# Interface changes in a minibinder designed against GlcG

## The starting design

The starting design is a helical minibinder of 79 residues that lays its second and third helices against the bacterial protein GlcG. All structures and binding outcomes described here are computational predictions, not measurements.

Target sequence: MLDLETANNIVNHIIDAARKRDDLNPMTAVVLDSGGSVICSQRQDGASPIRVDLAKGKAHGAVMMGISSRKLGERAEHQAYFIQAVNAICDGSLVAVAGGVLIRDNSGNVIGAVGVTGDTSDNDEELAVAAVEAQGLKADV

Starting binder sequence: LREAILAFAEENRGVIESIFRKEGKTYTEADKREFERRFVPMGIKAYRYFAARGMNAPEALREFLKPFLVFLAESIAER

The two are predicted to dock like this:
Amino acid sequence: MLDLETANNIVNHIIDAARKRDDLNPMTAVVLDSGGSVICSQRQDGASPIRVDLAKGKAHGAVMMGISSRKLGERAEHQAYFIQAVNAICDGSLVAVAGGVLIRDNSGNVIGAVGVTGDTSDNDEELAVAAVEAQGLKADV
Amino acid sequence: LREAILAFAEENRGVIESIFRKEGKTYTEADKREFERRFVPMGIKAYRYFAARGMNAPEALREFLKPFLVFLAESIAER
Repeated sequence: MLDLETANNIVNHIIDAARKRDDLNPMTAVVLDSGGSVICSQRQDGASPIRVDLAKGKAHGAVMMGISSRKLGERAEHQAYFIQAVNAICDGSLVAVAGGVLIRDNSGNVIGAVGVTGDTSDNDEELAVAAVEAQGLKADV
Repeated sequence: LREAILAFAEENRGVIESIFRKEGKTYTEADKREFERRFVPMGIKAYRYFAARGMNAPEALREFLKPFLVFLAESIAER
């Protein structure tokens, strides 16, 4: 079970790391539990208001579909209409580009997801992975 | 509703197992729990989505579950 303390540590780690890098656009991070409900989120000053929804959508699509938002995007290249149907069923909370990472415990169970947005999708994902691993958990990309 | 979605998964267990076998893996009880943890809530959400729009929700659900079952089995097996 992903608790608030661990979720806050993940979000703090992402925002702290982003603050140390003057080459990144303002970042936003959202952590969801395994059911897709928000545990916590942070949006850096200067990030547009839509960034919370984008970060949430990356994580929500990942937890609902059982794969990272990067892999979901790769699947969408071959199943665009199916993924669009899933997005509609999820009320638009599915963003199929890198930056949404499944959080697994050391037994391999999905206990949540983290979504990051603000810079390139690769940079977003890198920050997410580092933050999850800093908690001794497994990042699934 | 939950029981119908689980029955669909069991009805198609052979397809799931074939997907795992293609990856050199066996579909274990742990895999089944992970599959059902994702499959059932999405199936319920899809049914509600179709019913809210006046569709034949049982039929629309089966048509949604077919590709979703394959997608999810592949996602789990590829780990």

The centre of the interface is hydrophobic. Met42, Lys45, Ala46 and Tyr49 of binder helix 2 cover a patch formed by target Met64, Ala88, Ile89 and Cys90. Phe64, Pro67, Phe68 and Phe71 of binder helix 3 gather around target Phe82.

Polar contacts border this centre. Binder Glu34, Glu74 and Arg79 form salt bridges with target Arg104, Arg75 and Asp140, respectively. Binder Arg38 hydrogen-bonds to the backbone of target Val63, and binder Ser75 to target Arg75.

Every swap is in the binder. Each variant is built on and compared with the reference, meaning the best design so far.

## The polar rim and hydrophobic centre

It seems from the prediction that the variant combining p.Arg38His and p.Phe68Ala binds far less strongly than the reference. In the starting design, Arg38 bonds to the backbone of target Val63 and rests on Gly66, while Phe68 lies against target Met65 and Phe82. The variant cannot be placed reliably on the target. Histidine has less reach than arginine and alanine lacks the aromatic ring, so either swap could be responsible. Neither is kept.

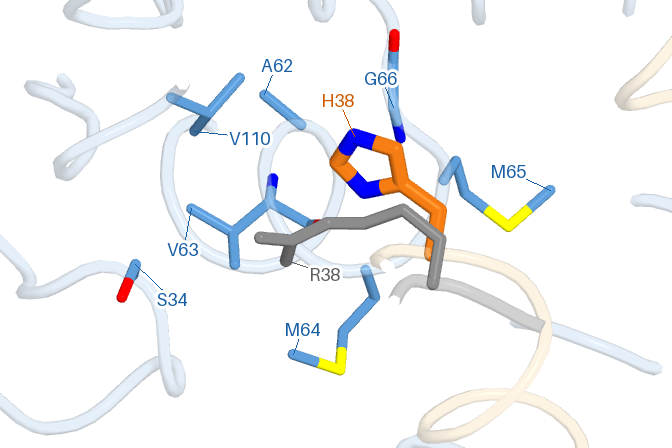
The p.Arg38His swap, with the old side chain in gray, the new one in orange and target residues, including Val63, Met64 and Gly66, in blue. Only one of the repeated predictions is pictured each time, with dashes for its possible hydrogen bonds; the text follows the consensus of the predictions, so the two can differ.

Applied to this binder, p.Glu74Lys yields a much looser predicted complex. Glu74 pairs with target Arg75 in the reference, whereas the variant has no dependable binding geometry. Reversing the charge probably turns an attraction into a repulsion, and glutamate stays.

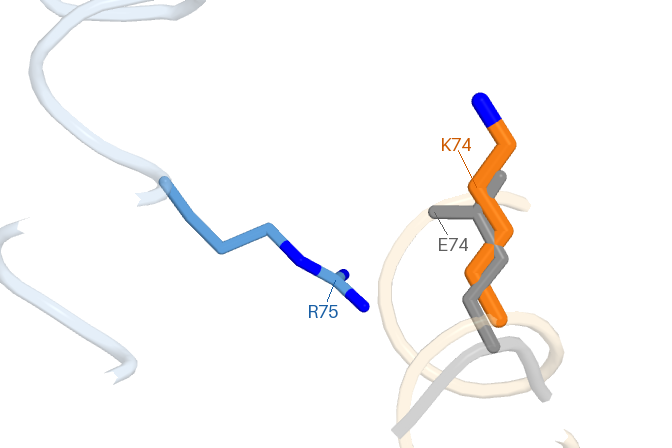
The p.Glu74Lys swap beside target Arg75.

The next swap is p.Lys45Gln, and predicted affinity worsens sharply. Lys45 lies against target Ile89 and Cys90, presumably using the hydrocarbon stretch of its side chain. Glutamine shortens that stretch and would bring a polar amide toward the nonpolar patch. This explanation is tentative, because the variant's placement is uncertain.

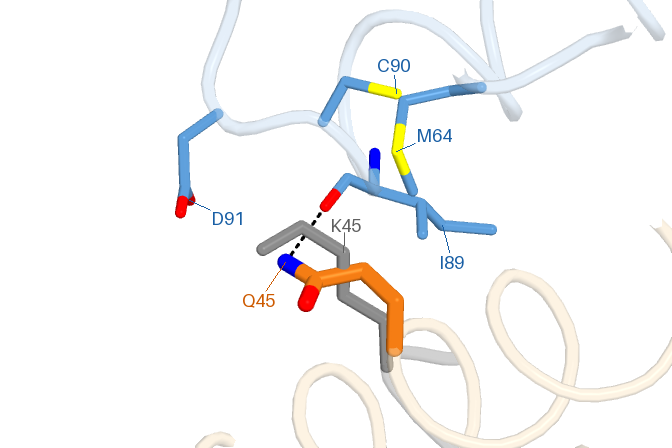
The p.Lys45Gln swap with target Met64, Ile89, Cys90 and Asp91.

Together, p.Phe64Ala and p.Pro67Tyr probably make a far worse binder, according to the model. Phe64 originally contacts target Phe82, Val86 and Ile89, and Pro67 also meets Phe82. No trustworthy arrangement emerges for the variant. Removing one ring may leave a hollow and adding another may crowd target Phe82, but the effects cannot be separated.

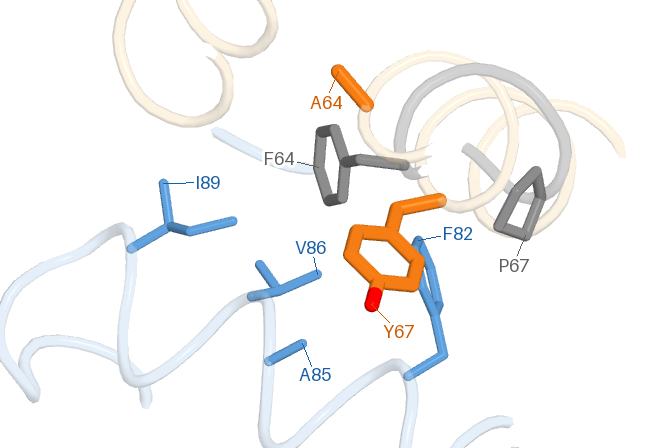
The p.Phe64Ala and p.Pro67Tyr variant laid onto the earlier design's pose, with target Phe82, Ala85, Val86 and Ile89.

The p.Met42Val variant appears, in the model, to bind much less strongly than the reference. Met42 spans target Met64 and Cys90, while the valine variant settles into no clear position. A short, beta-branched side chain probably cannot reach across this patch, and it also suits a helix less well.

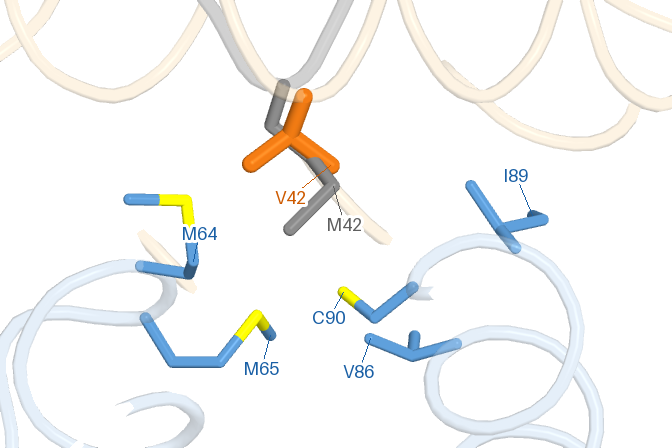
The p.Met42Val swap with target Met64, Met65, Val86, Ile89 and Cys90.

Introducing p.Lys45Ala yields a looser predicted binder, although the loss is smaller than with glutamine. Its bound geometry is again unresolved. Alanine would give up most of the lysine's contact with target Ile89 and Cys90 without adding a polar group, which may explain the milder penalty. The starting design remains the reference.

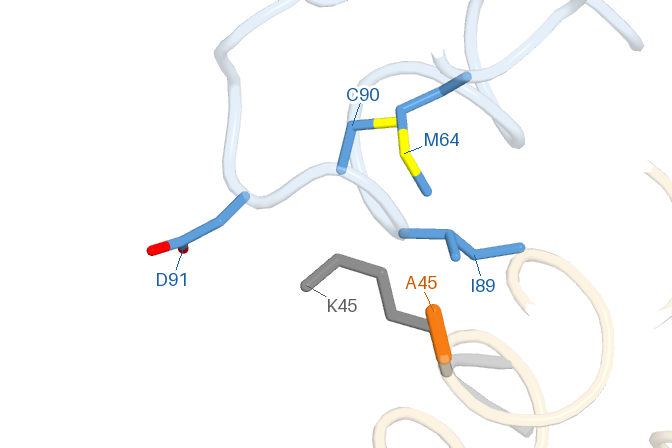
The p.Lys45Ala swap with target Met64, Ile89, Cys90 and Asp91.

## Helix 3 against target Met65 and Phe82

With p.Leu72Gln, computed affinity for the target improves. Leu72 only grazes target Met65, whereas Gln72 forms a hydrogen bond to its backbone. A marginal hydrophobic contact thus becomes a directed polar one, a plausible source of the gain.

Other contacts shift as well. Binder Arg38 moves its backbone hydrogen bond from target Val63 to Gly66, and binder Ser75 loses its bond to target Arg75. Binder Arg37 settles against target Val110, near the like charge of target Arg104. This variant becomes the reference.

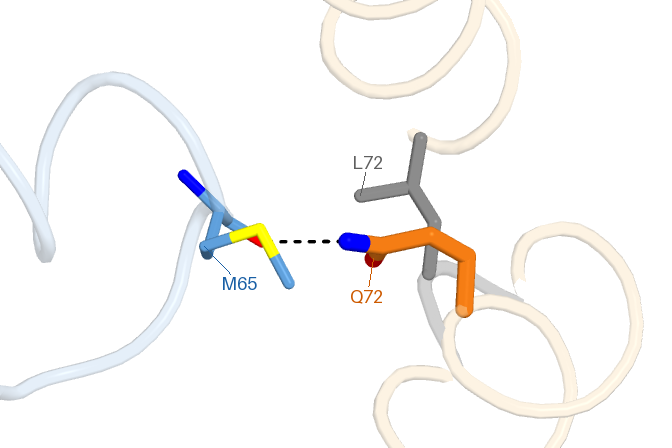
The p.Leu72Gln swap beside target Met65.

The pairing of p.Phe68Ile and p.Phe71Val is probably detrimental, with weaker binding predicted. Ile68 keeps target Phe82 but loses Met65. Val71 keeps target Met65 and Ile67 but gives up Arg75, Phe82 and Ile83. Binder Glu34 also loses its salt bridge, and new contacts elsewhere, including a hydrogen bond from binder Arg37 to target Ser34, do not compensate. The smaller aliphatic side chains seem unable to cover the surface that the rings span, though neither swap is tested alone.

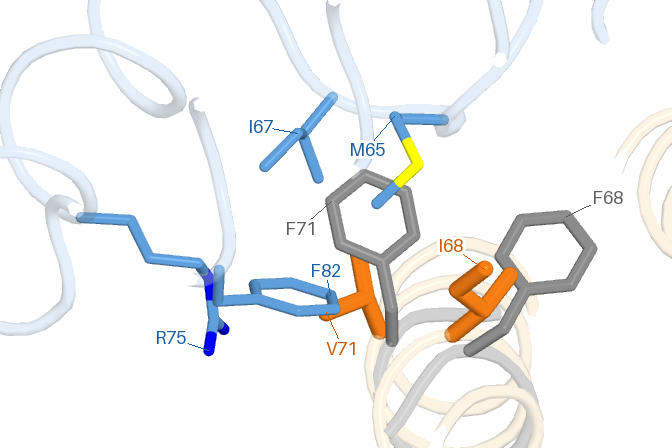
The p.Phe68Ile and p.Phe71Val swaps, with the old binder laid onto the new pose beside target Met65, Ile67, Arg75 and Phe82.

It seems that the variant carrying p.Pro67Glu and p.Phe68Asn binds less strongly than the reference, as modelled. Both new residues still touch target Phe82, but position 68 loses target Met65, which binder Met42 now reaches. Polar side chains are likely to be poorer partners for an aromatic ring even when contact persists. Each variant lacking Phe68 fares worse, although each also carries a second swap.

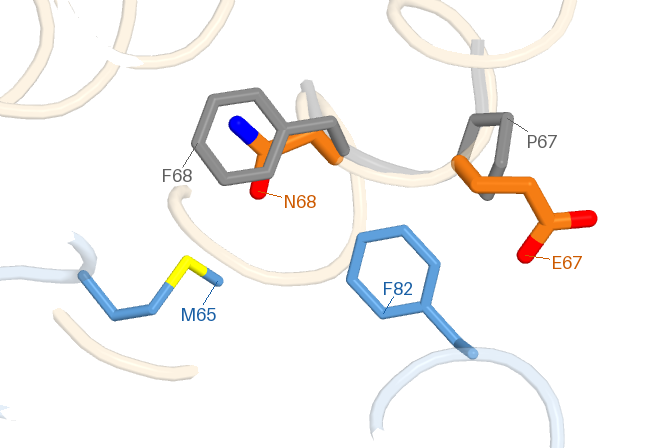
The p.Pro67Glu and p.Phe68Asn swaps with target Met65 and Phe82.

Applied to the reference, p.Phe64Tyr yields a binder expected to hold far more loosely. Phe64 sits among target Phe82, Val86 and Ile89, and the tyrosine variant has no well-defined placement. The only addition is a hydroxyl group, which suggests that this nonpolar site lacks either room or a hydrogen-bond partner for it. Phenylalanine is retained.

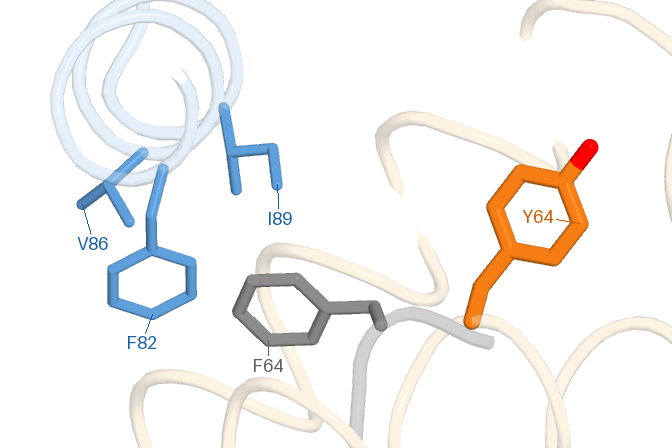
The p.Phe64Tyr swap with target Phe82, Val86 and Ile89.

## Positions at and beyond the interface margin

The next variant combines p.Ala7Arg with p.Pro41Gln, and predicted affinity improves. Position 7, on helix 1, makes no persistent target contact before or after the swap. Pro41 makes none either, but Gln41 hydrogen-bonds to the backbone of target Val63 and leans on Met64. Binder Met42 also gains contact with target Met65.

These contacts point toward Gln41, and removing a proline may also steady helix 2, but a contribution from Arg7 cannot be excluded. Both swaps join Gln72 in the new reference.

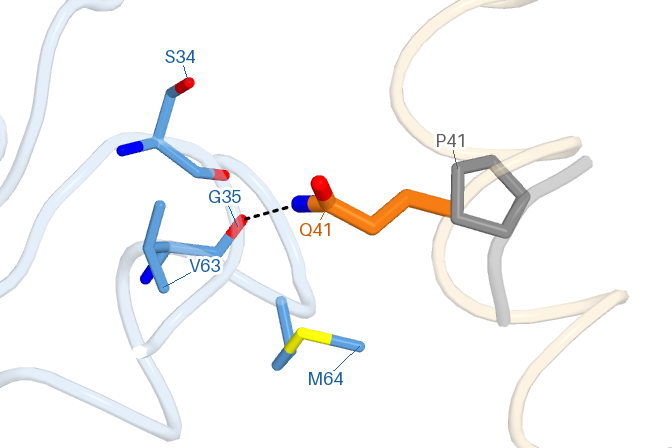
The p.Pro41Gln swap with target Ser34, Gly35, Val63 and Met64.

The p.Ala60Arg swap is probably neutral for predicted binding. Neither alanine nor arginine at this helix 3 position engages the target consistently, which may be why the added bulk and charge matter little. The swap is not carried forward.

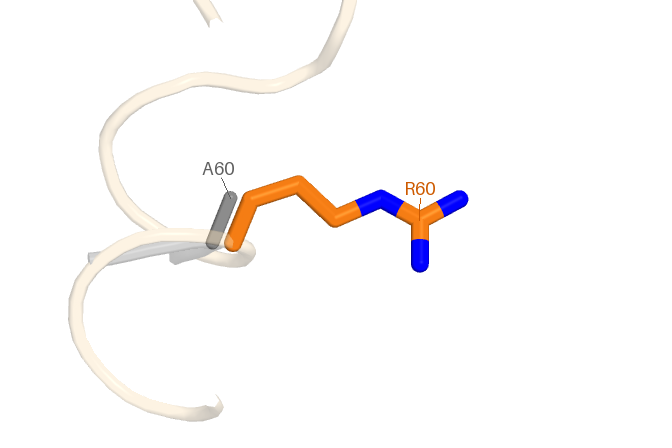
The p.Ala60Arg swap, with no target residue near enough to be drawn.

In the prediction, the p.Phe50Val variant appears to bind far less strongly than the reference. Phe50 only brushes target Ile89, and Val50 has no lasting target contact. Binder Met42 trades target Met64 for Val86, while binder Gln41 gains a bond to the backbone of target Ser34. These modest changes do not explain so large a loss. The ring may instead support the binder's own fold.

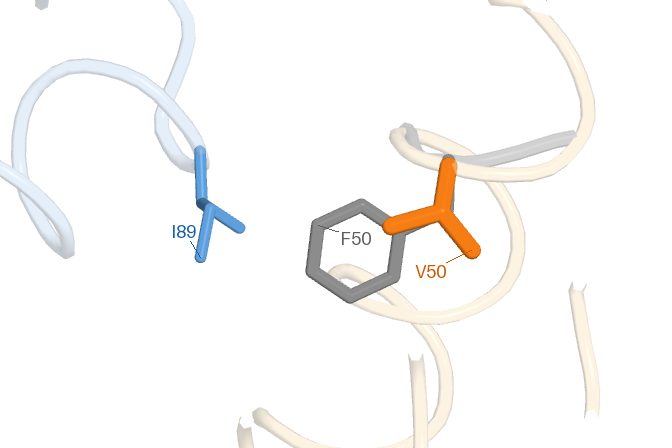
The p.Phe50Val swap beside target Ile89.

## Charged side chains along helices 2 and 3

Introducing p.Lys45Leu yields a binder predicted to be about equivalent to the reference. In the current reference, Lys45 contacts target Met64, Ile89 and Cys90 and forms a salt bridge with Asp91. Leucine keeps the nonpolar contacts without the bridge, and binder Met42 additionally reaches target Val86. Together with the glutamine and alanine variants, made on the starting design, this suggests that hydrocarbon bulk matters more here than charge. Lysine stays.

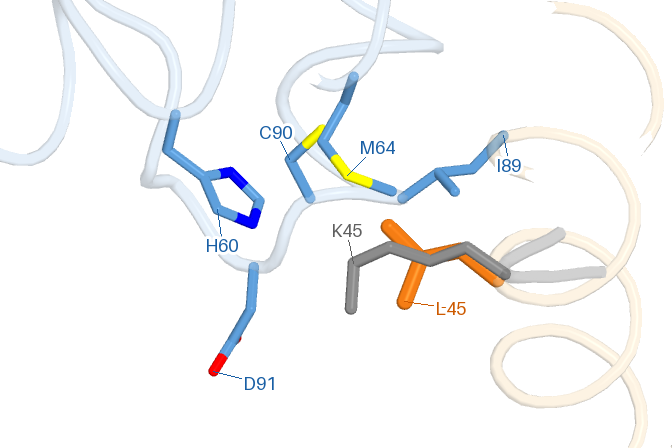
The p.Lys45Leu swap with target His60, Met64, Ile89, Cys90 and Asp91.

With p.Arg38Met, computed affinity is roughly maintained. Methionine still rests on target Gly66, but loses both the arginine's hydrogen bond to that backbone and its unfavorable charge near target Arg104. Binder Gln41 loses its bond to target Val63, binder Arg37 leaves target Arg104 and Val110, and binder Ser75 regains its bond to target Arg75. The gains and losses may simply cancel. The reference keeps Arg38.

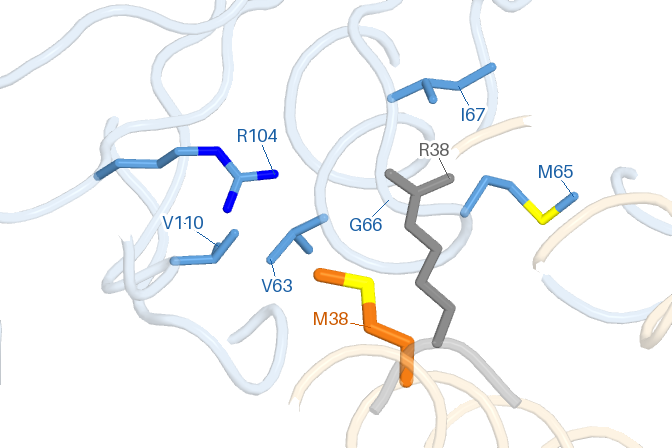
The p.Arg38Met swap with target residues including Val63, Gly66 and Arg104.

The p.Arg37Tyr swap probably makes a better binder, as computed. Arg37 touches target Val110 but holds a positive charge near target Arg104. Tyr37 instead lies against target Ser34 and hydrogen-bonds to it, so relieved repulsion and a new polar contact may both contribute.

Binder Arg38, Gln41 and Arg79 gain packing against target Met64, Gly35 and Arg104, respectively. The bonds from Arg38 to target Gly66 and from Gln41 to target Val63 disappear, as does the contact of Met42 with target Met65. This variant becomes the reference.

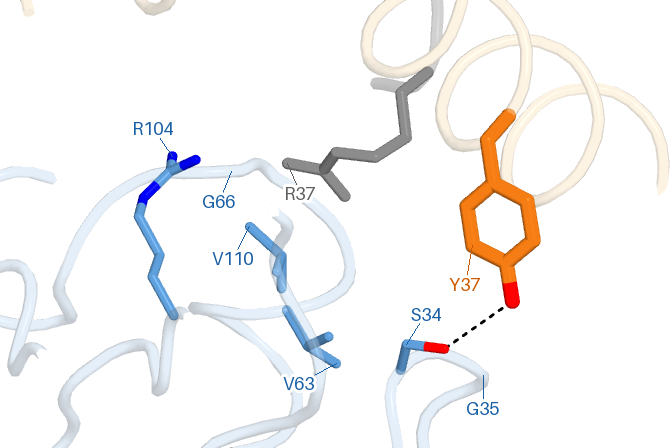
The p.Arg37Tyr swap with target residues including Ser34, Gly35, Arg104 and Val110.

The p.Glu74Tyr variant seems, by prediction, to bind less strongly than the reference. The salt bridge with target Arg75 is lost, and Tyr74 finds no stable partner. Binder Tyr37 also leaves target Ser34 for Val110 and the Val63 backbone. The result fits the earlier lysine swap: removing the negative charge appears costly, and reversing it more so. Glu74 is retained.

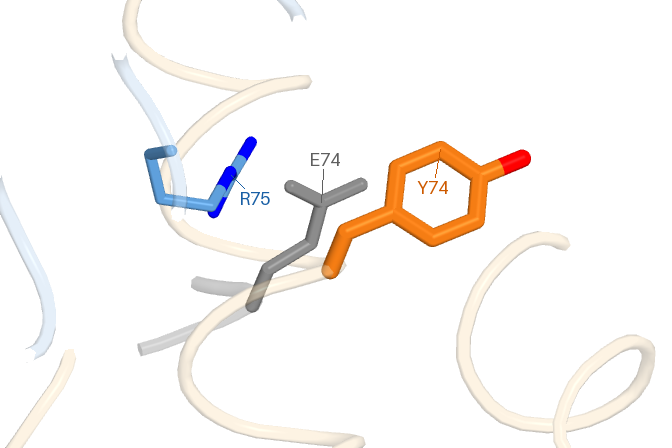
The p.Glu74Tyr swap beside target Arg75.

## The assembled interface

The best design overall carries p.Ala7Arg, p.Arg37Tyr, p.Pro41Gln and p.Leu72Gln. It is predicted to bind far better than the starting design, and its interface is modelled with confidence.

Final binder sequence: LREAILRFAEENRGVIESIFRKEGKTYTEADKREFEYRFVQMGIKAYRYFAARGMNAPEALREFLKPFLVFQAESIAER

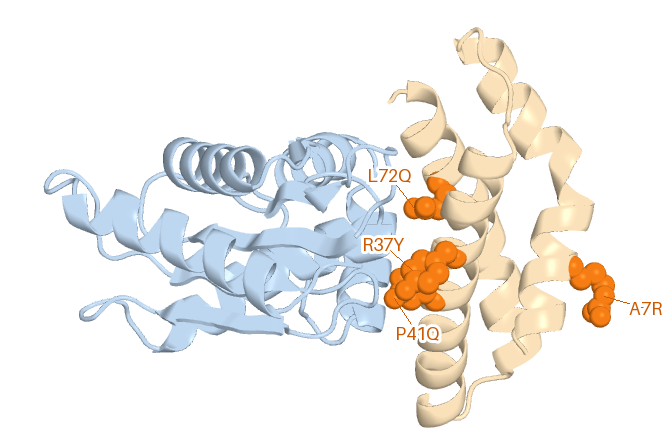
The whole final complex, with the target in pale blue, the binder in pale orange and side chains that differ from the start as orange spheres.

Against GlcG, the predictions favor an intact hydrophobic centre. On binder helix 3, that means phenylalanine at 64, 68 and 71, with Pro67, around target Phe82, although only position 64 is varied alone. On helix 2, it means methionine at 42 and a substantial hydrocarbon side chain, lysine or leucine, at 45, facing target Met64, Ile89 and Cys90. Binder Phe50 is also favored despite its minimal contact.

At the rim, the predictions favor glutamate at 74 opposite target Arg75, along with uncharged hydrogen-bonding residues: glutamine at 72 for the target Met65 backbone and tyrosine at 37 for target Ser34. Glutamine at 41 also appears suitable, though it is tested only alongside Arg7. Position 38 tolerates methionine, and position 60 tolerates arginine.

The predictions argue against shrinking the central side chains, bringing polar groups into the nonpolar patches, and removing or reversing the charge that faces target Arg75.